# Mutating a nanobody against a START-like protein

Our target is a START-like domain-containing protein from Flavobacteriales.

Target sequence: MADKQKIELEFSVKSSVRILYQCLSTSTGLSEWFADDVTIKNDQARFEWDGSVEEAKILGKKQDLFIKYQMLEDEGTDYYFEFAIRIDPLTGDVGLFVTDFAEEDEVDEQSRLWESQINELRHILGG

Starting nanobody, numbered sequentially rather than by an antibody scheme: DVQLVESGGGLVQPGGSLRLSCAASESIAGWINLAWYRQGPGEQRELVAVIFKSGTTDYADSVKGRFTISRDNAKNMVYLLMSNLRPEDTAVYYCNRLRGRPWGQGTQVTVSS

Predicted complex (target, then binder):
């Protein structure tokens, strides 16, 4: 039984908060960068990759601030992944904060995967 | 289950080139990403290159400037063009989506004088 470690990553994103949040929280937005297809309904999400469907529930959300997902395979655990948006009060820069969990020997790989995916999100948002 | 079959590996001299191929059993046009990974002797598997549906690419620092990932959606193929190969590039190379499972057999690349 392996315990997962928390991963906390911060990225700057050139986008309005509203547009960024839509990319993190809607079927259309997530389908542009995160999965082949996404359906969100009634606080449940279906992600499709290479013809396989993975389901998640939305554990919590607040418009323009955060959204937290738990994959069905993690049900009953304290594991999740979360997107949160914060604005630097001095510069006005928009920050995207990603929380995830991975086994100790996978933390570096998982962090690299997030970096690649968020880099694609930046390109979609123009920046 | 979609099958990804790697090929094109072999023995090459340092400084040489190879092109790896990955054939998918289904259309990849809708896939948000595809990637090449490698696993050297006694090492963990590492991400080498990724190409997104948008055409955006990203590379590990160790291969930047030497390797090029591409995809041909019409042929359901992903490629890795490897140039200026070094002994440390010796590994089994795999293609998959990011976080994909399961892994294929891979294709062995050996760089040796």

Every structure and every effect on binding here comes from computation, not from experiment.

## 1. T56V

If we put T56V into the binder, the target is predicted to find it a much looser partner. Thr56, in CDR2, hydrogen-bonds to Glu120 and rests against His123 on a target helix. Valine has nearly the same shape and keeps the His123 contact, but it has no hydroxyl. Losing that bond with nothing in return probably explains the drop. The starting design remains our template, the best design so far.

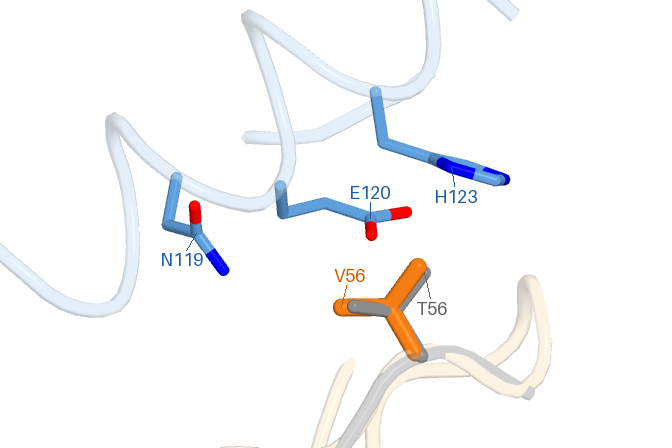
T56V beside target Asn119, Glu120 and His123, with the old side chain gray, the new one orange and the target's residues blue. In every panel, a dashed line is a polar contact in that particular model; a bond that most other predictions lack is treated as absent in the text.

## 2. F52L

With F52L, the binder is expected to grip the target far worse. Phe52, also in CDR2, lies across Ser116, Gln117 and Glu120 of the same helix. The leucine mutant has no reliable modelled position on the target, so we can only infer that the broad, flat ring supplies something a smaller, branched chain cannot. We keep phenylalanine.

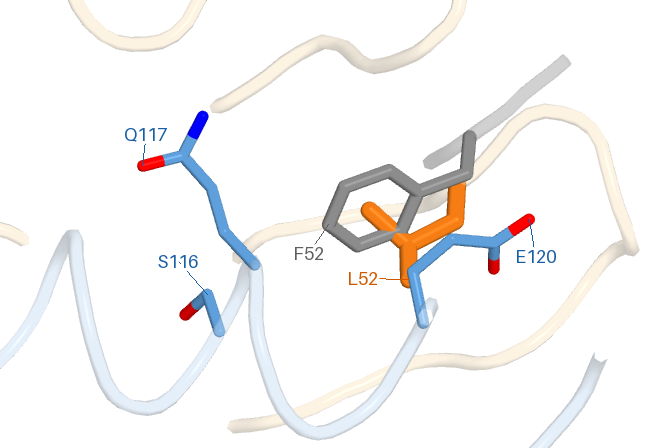
F52L with target Ser116, Gln117 and Glu120.

## 3. R101E

Under R101E, the predicted interface becomes stronger. Arg101, in CDR3, only grazes the target's Glu106, and the glutamate replacing it makes no lasting contact. You might expect a negative charge near Glu106 to hurt, and the contacts don't explain why it helps. This mutant becomes the template.

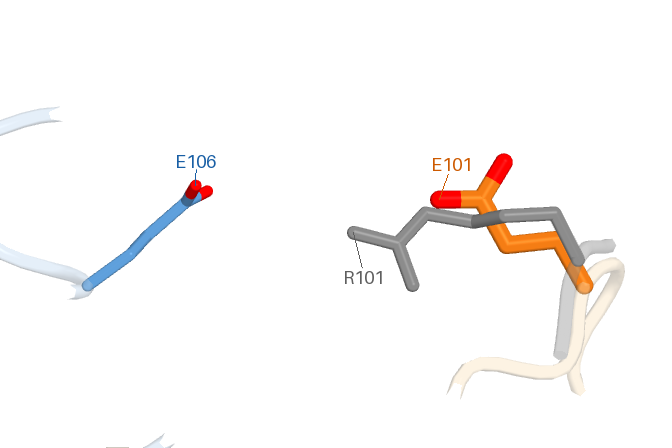
R101E near target Glu106.

## 4. I32R + R99K

Bottom line on I32R + R99K: much poorer predicted binding. Ile32, in CDR1, nestles against the target's loop residues Trp33 and Ala35, and its backbone hydrogen-bonds to Asp36. Arg99, in CDR3, leans on target Leu113 and bonds to Gln117.

The mutant cannot be placed with confidence. Arginine may be too long and charged for that nonpolar spot, or lysine may fail to reproduce Arg99's contacts. We can't separate the two, and neither goes forward.

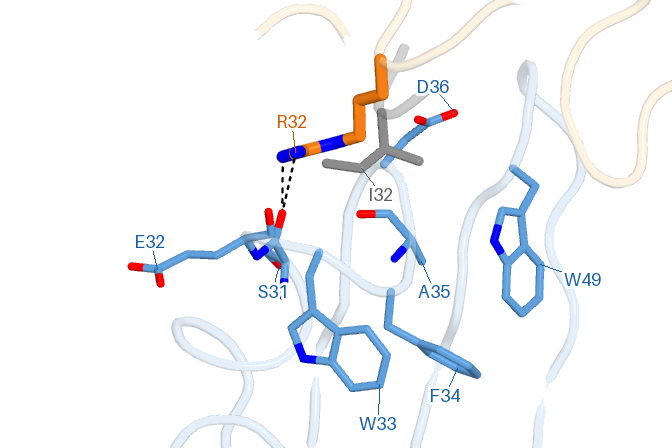
I32R among target residues including Trp33, Ala35 and Asp36.

## 5. K53R

The binder bearing K53R outperforms the template in the prediction. Lys53, in CDR2, has no steady partner, whereas arginine hydrogen-bonds to the target backbone at Ser31 and Asp36. The binder's Ile32 also picks up a contact with target Phe34.

Notice that the charge hasn't changed. The likely advantage is arginine's longer reach and its flat guanidinium group, which can donate hydrogen bonds in several directions. We carry Arg53 forward.

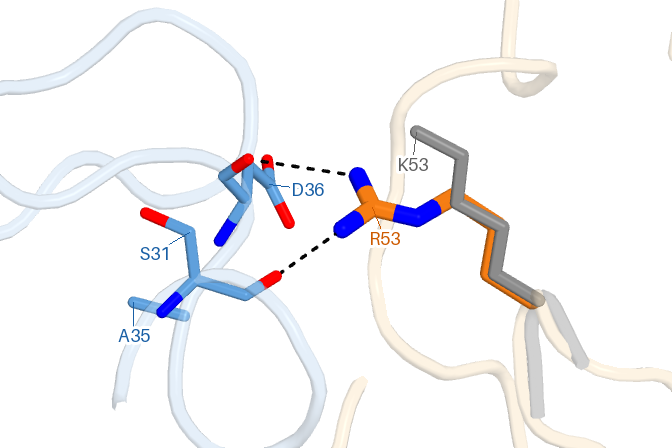
K53R with target Ser31, Ala35 and Asp36.

## 6. I32K

The I32K mutant's engagement with the target likely fades sharply. In the template, Ile32 touches target Trp33, Phe34 and Ala35 and keeps its backbone bond to Asp36. With lysine, no dependable bound arrangement emerges. This time the mutation stands alone, and it suggests that a long, charged chain suits this patch poorly, even with an aspartate next door. The template stays.

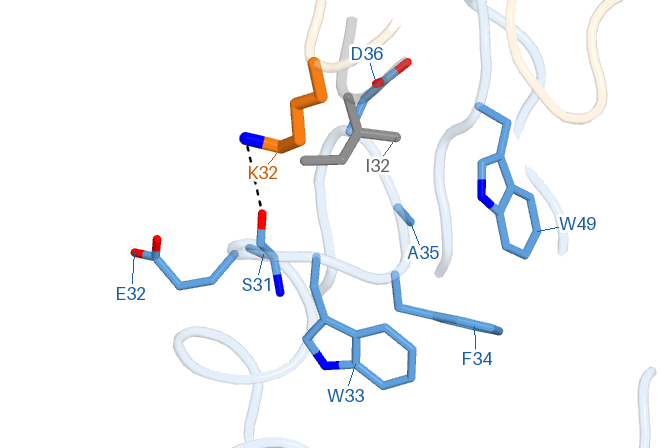
I32K among target residues including Trp33, Phe34, Ala35 and Asp36.

## 7. I32V + T56Y

If we introduce I32V + T56Y, the target is predicted to find the binder a tighter partner. Valine, one carbon smaller than isoleucine, gives up target Phe34 but retains Trp33, Ala35 and the backbone bond to Asp36. Tyr56 trades threonine's hydrogen bond to Glu120 for packing along Asn119, Glu120 and His123. So that bond can be spared, perhaps when a larger side chain covers more of the helix.

Elsewhere, the binder's Asp58 gains a hydrogen bond to target Asn119. At the target's Asp50, framework residue Val2 comes into contact while CDR3's Arg97 loses its salt bridge. We can't credit either mutation alone, and both enter the template.

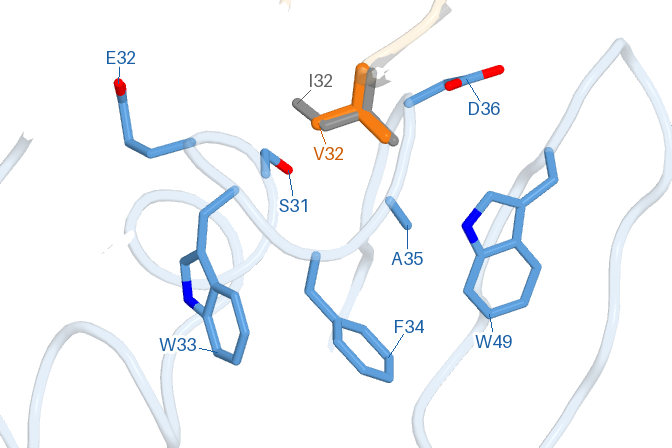
I32V among target residues including Trp33, Phe34, Ala35 and Asp36.

## 8. F52L + D58Y

With F52L + D58Y, the modelled binder grips the target far worse. We lose Phe52's ring against the helix, along with the CDR2 carboxylate of Asp58, which bonds to target Ser116 and Asn119. The mutant's placement is too uncertain to give new contacts. Since F52L was very costly by itself, we learn little about tyrosine at 58. We take neither.

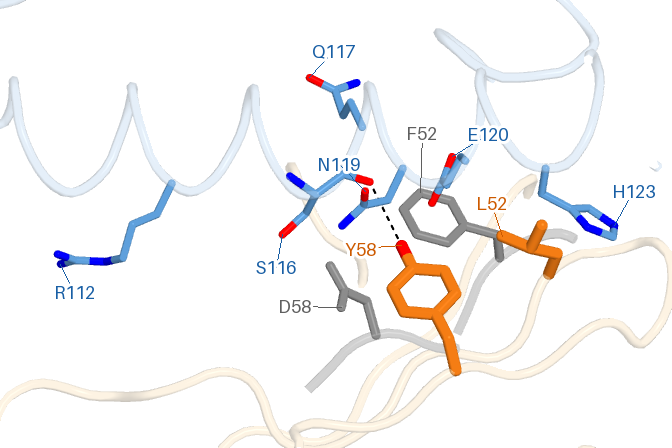
F52L + D58Y along the target helix, including Arg112, Ser116, Gln117, Asn119 and Glu120.

## 9. G30S

Under G30S, the computed interface becomes neither appreciably stronger nor weaker. Gly30, in CDR1, just brushes the target's Asp36, and serine does the same. Its hydroxyl apparently finds nothing useful to do, so glycine stays.

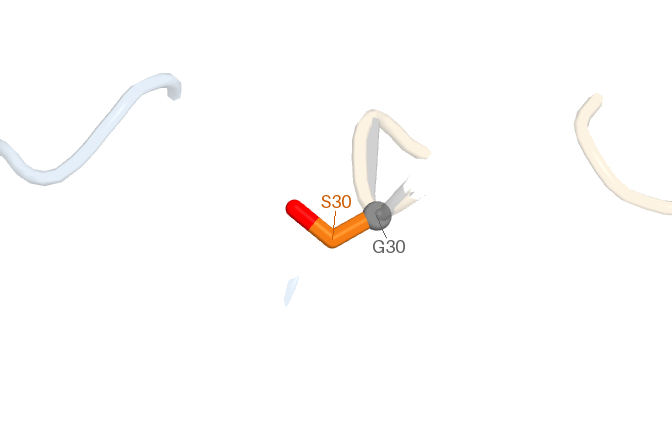
G30S, with no target residue close enough to be drawn.

## 10. R53P

Bottom line on R53P: a large loss in predicted binding. Proline cannot make Arg53's hydrogen bonds to the target backbone at Ser31 and Asp36, and its ring may also distort CDR2. With no trustworthy model of this complex, both explanations remain inferences. We keep arginine.

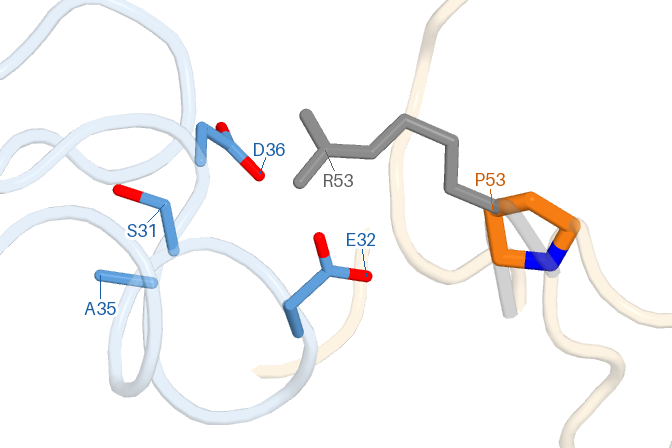
R53P with target Ser31, Glu32, Ala35 and Asp36.

## 11. G30N

The binder bearing G30N is predicted to perform much like the template. Asparagine offers an amide for hydrogen bonding, yet it only skims target Asp36, just as glycine and serine do. Position 30 seems to sit at the rim of the interface, and we leave it unchanged.

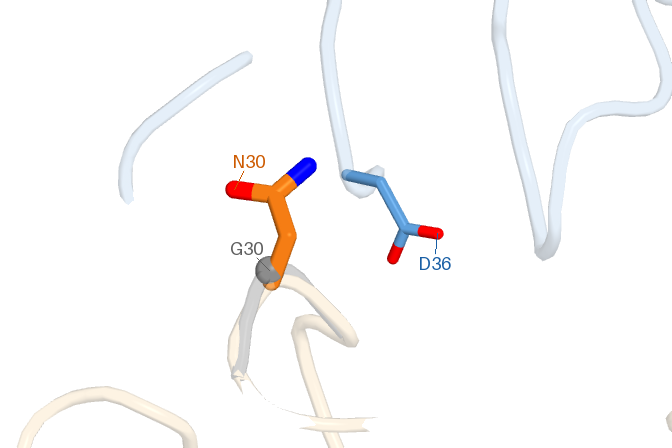
G30N near target Asp36.

## 12. Y56L + R97W

The Y56L + R97W mutant's engagement with the target likely falls a long way. Leu56 touches the same three helix residues as tyrosine. Trp97 keeps arginine's contact with target Trp49 and adds Asp50. The binder's Arg99 also reaches target Trp114, while Arg53 loses its bond to the Asp36 backbone.

So touching more residues doesn't guarantee a better prediction. Leucine may cover the helix less well, or losing a positive charge beside Asp50 may hurt, but we can't tell which. Both are dropped.

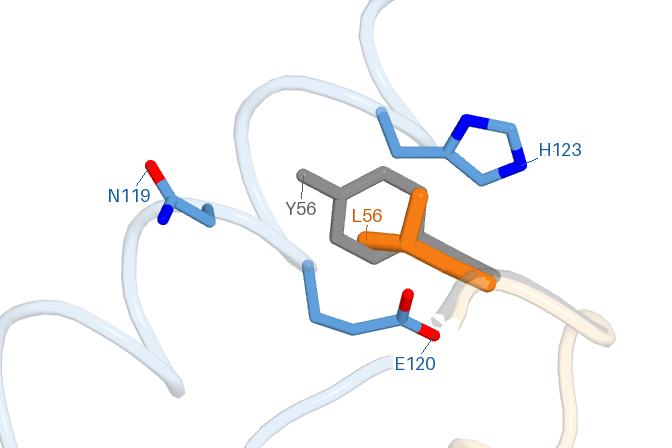
Y56L with target Asn119, Glu120 and His123.

## 13. W31Y

If we make W31Y, the target is expected to find the binder an essentially unchanged partner. Trp31, in CDR1, rests on the target's loop residue Asp50, and so does tyrosine. Around that aspartate, the binder's Arg97 regains its salt bridge as Val2 loses contact. One aromatic ring seems to serve about as well as the other, and the template keeps tryptophan.

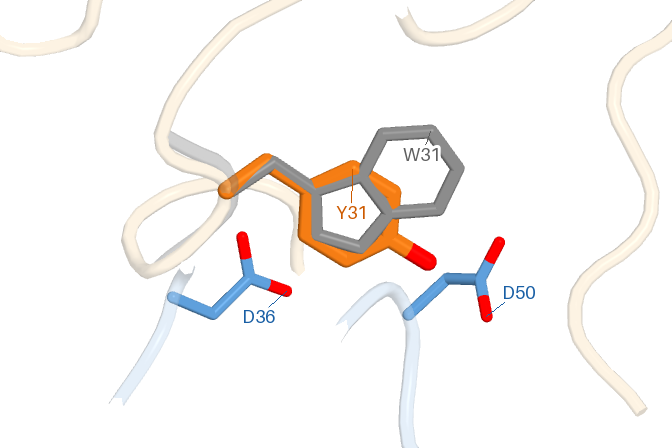
W31Y with target Asp36 and Asp50.

## 14. F52L

With F52L alone on the current template, the predicted grip is again far worse. Phenylalanine's packing on target Ser116, Gln117 and Glu120 gives way to a complex with no reliable arrangement. The mutations we've adopted since first trying leucine evidently don't compensate for the ring. Phe52 stays.

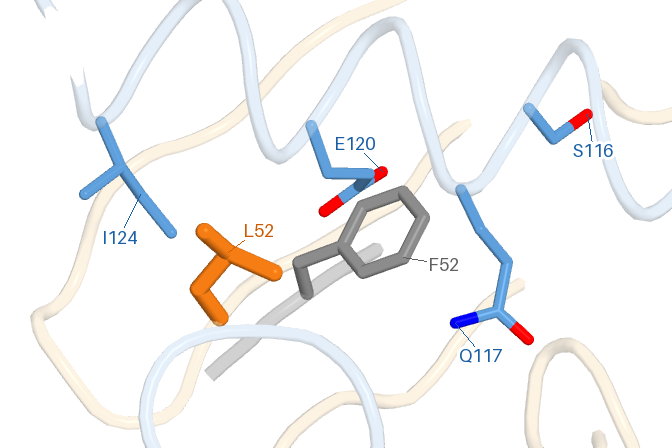
F52L with target Ser116, Gln117, Glu120 and Ile124.

## 15. W31E + Y56F

Under W31E + Y56F, the modelled interface becomes much weaker. Phe56 preserves tyrosine's contacts with target Asn119, Glu120 and His123, but Glu31 makes no stable contact where tryptophan met Asp50. The binder's Val2 also leaves Asp50, and Val32 loses Trp33 and Ala35. There are gains, including a salt bridge from Arg53 to target Asp36 and packing of Arg97 on Asp50, but they don't make up the difference.

Repulsion between Glu31 and the target's Asp50 is a plausible cause, though we can't rule out tyrosine's missing hydroxyl. Neither mutation is kept.

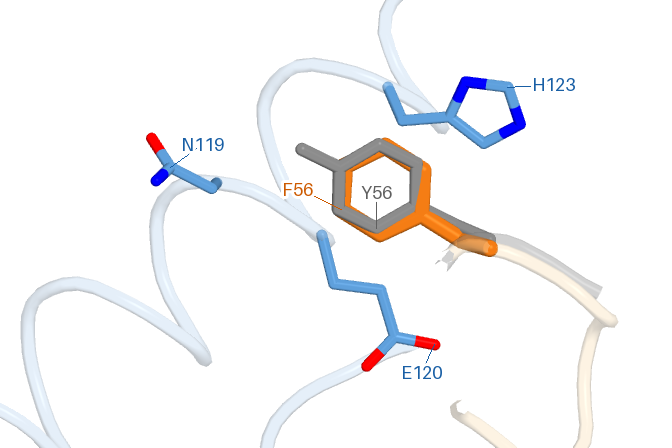
Y56F with target Asn119, Glu120 and His123.

## 16. V32T

Bottom line on V32T: poorer predicted binding. Threonine keeps target Ala35 and the backbone bond to Asp36, and even adds a second hydrogen bond to that aspartate, but it loses Trp33. Elsewhere, the binder's framework Leu47 gains a backbone bond to target Arg112, and Arg97 bridges to Asp50 as Val2 lets go.

Valine and threonine are almost the same shape, so this suggests that nonpolar packing matters more here than an extra hydrogen bond. We keep valine.

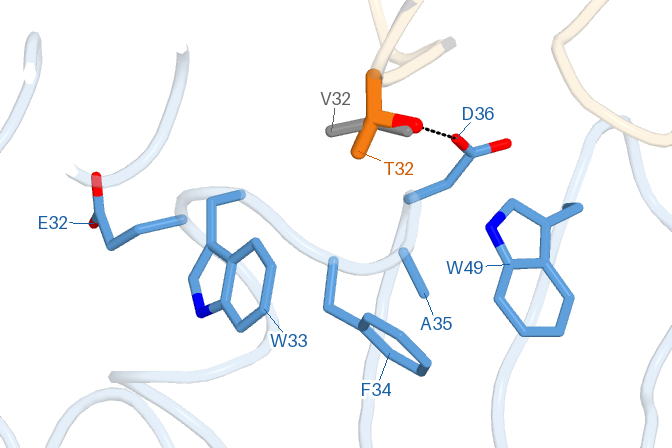
V32T among target residues including Trp33, Ala35 and Asp36.

## 17. R53F

The binder bearing R53F falls far short of the template in the prediction. Phenylalanine has no side-chain donors for the target backbone at Ser31 and Asp36, and it finds no consistent contact instead. The binder's Arg99 also loses a hydrogen bond to target Gln110. Taken with lysine and proline, this points to arginine's bonding geometry, more than bulk or charge alone. Arg53 stays.

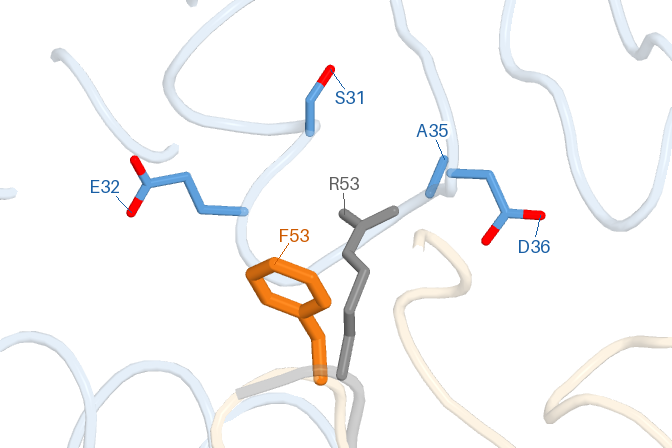
R53F with target Ser31, Glu32, Ala35 and Asp36.

## What this target wants

Our best design is mutant 7, which carries I32V + K53R + T56Y + R101E. It is predicted to bind far better than the starting nanobody, with a confidently modelled interface.

Final sequence: DVQLVESGGGLVQPGGSLRLSCAASESIAGWVNLAWYRQGPGEQRELVAVIFRSGYTDYADSVKGRFTISRDNAKNMVYLLMSNLRPEDTAVYYCNRLRGEPWGQGTQVTVSS

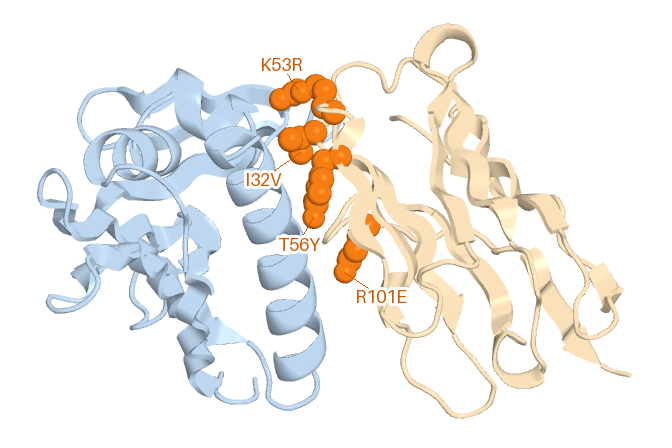
The whole final complex, with the target pale blue, the binder pale orange and the side chains that differ from the start as orange spheres.

Along the target's helix from Gln110 to His123, the predictions favor phenylalanine at binder position 52 and, at least alongside Val32, tyrosine at 56. Ser54, Asp58 and Arg99 supply hydrogen bonds there, and Leu47 and Leu98 add packing, though none of those five is tested alone.

Across the target's Ser31 to Asp36, they favor a compact nonpolar side chain at binder position 32, valine or isoleucine, and arginine at 53 to reach the backbone. By the target's Trp49 and Asp50, either tryptophan or tyrosine serves at 31, with Arg97 and Val2 contributing nearby. Position 30 tolerates small polar residues, and glutamate beats arginine at 101 for reasons the contacts don't reveal.

The predictions argue against leucine at 52, lysine or threonine at 32, proline or phenylalanine at 53, and valine at 56. More tentatively, because these appear only in double mutants, they discourage a negative charge at 31 and the loss of the positive one at 97.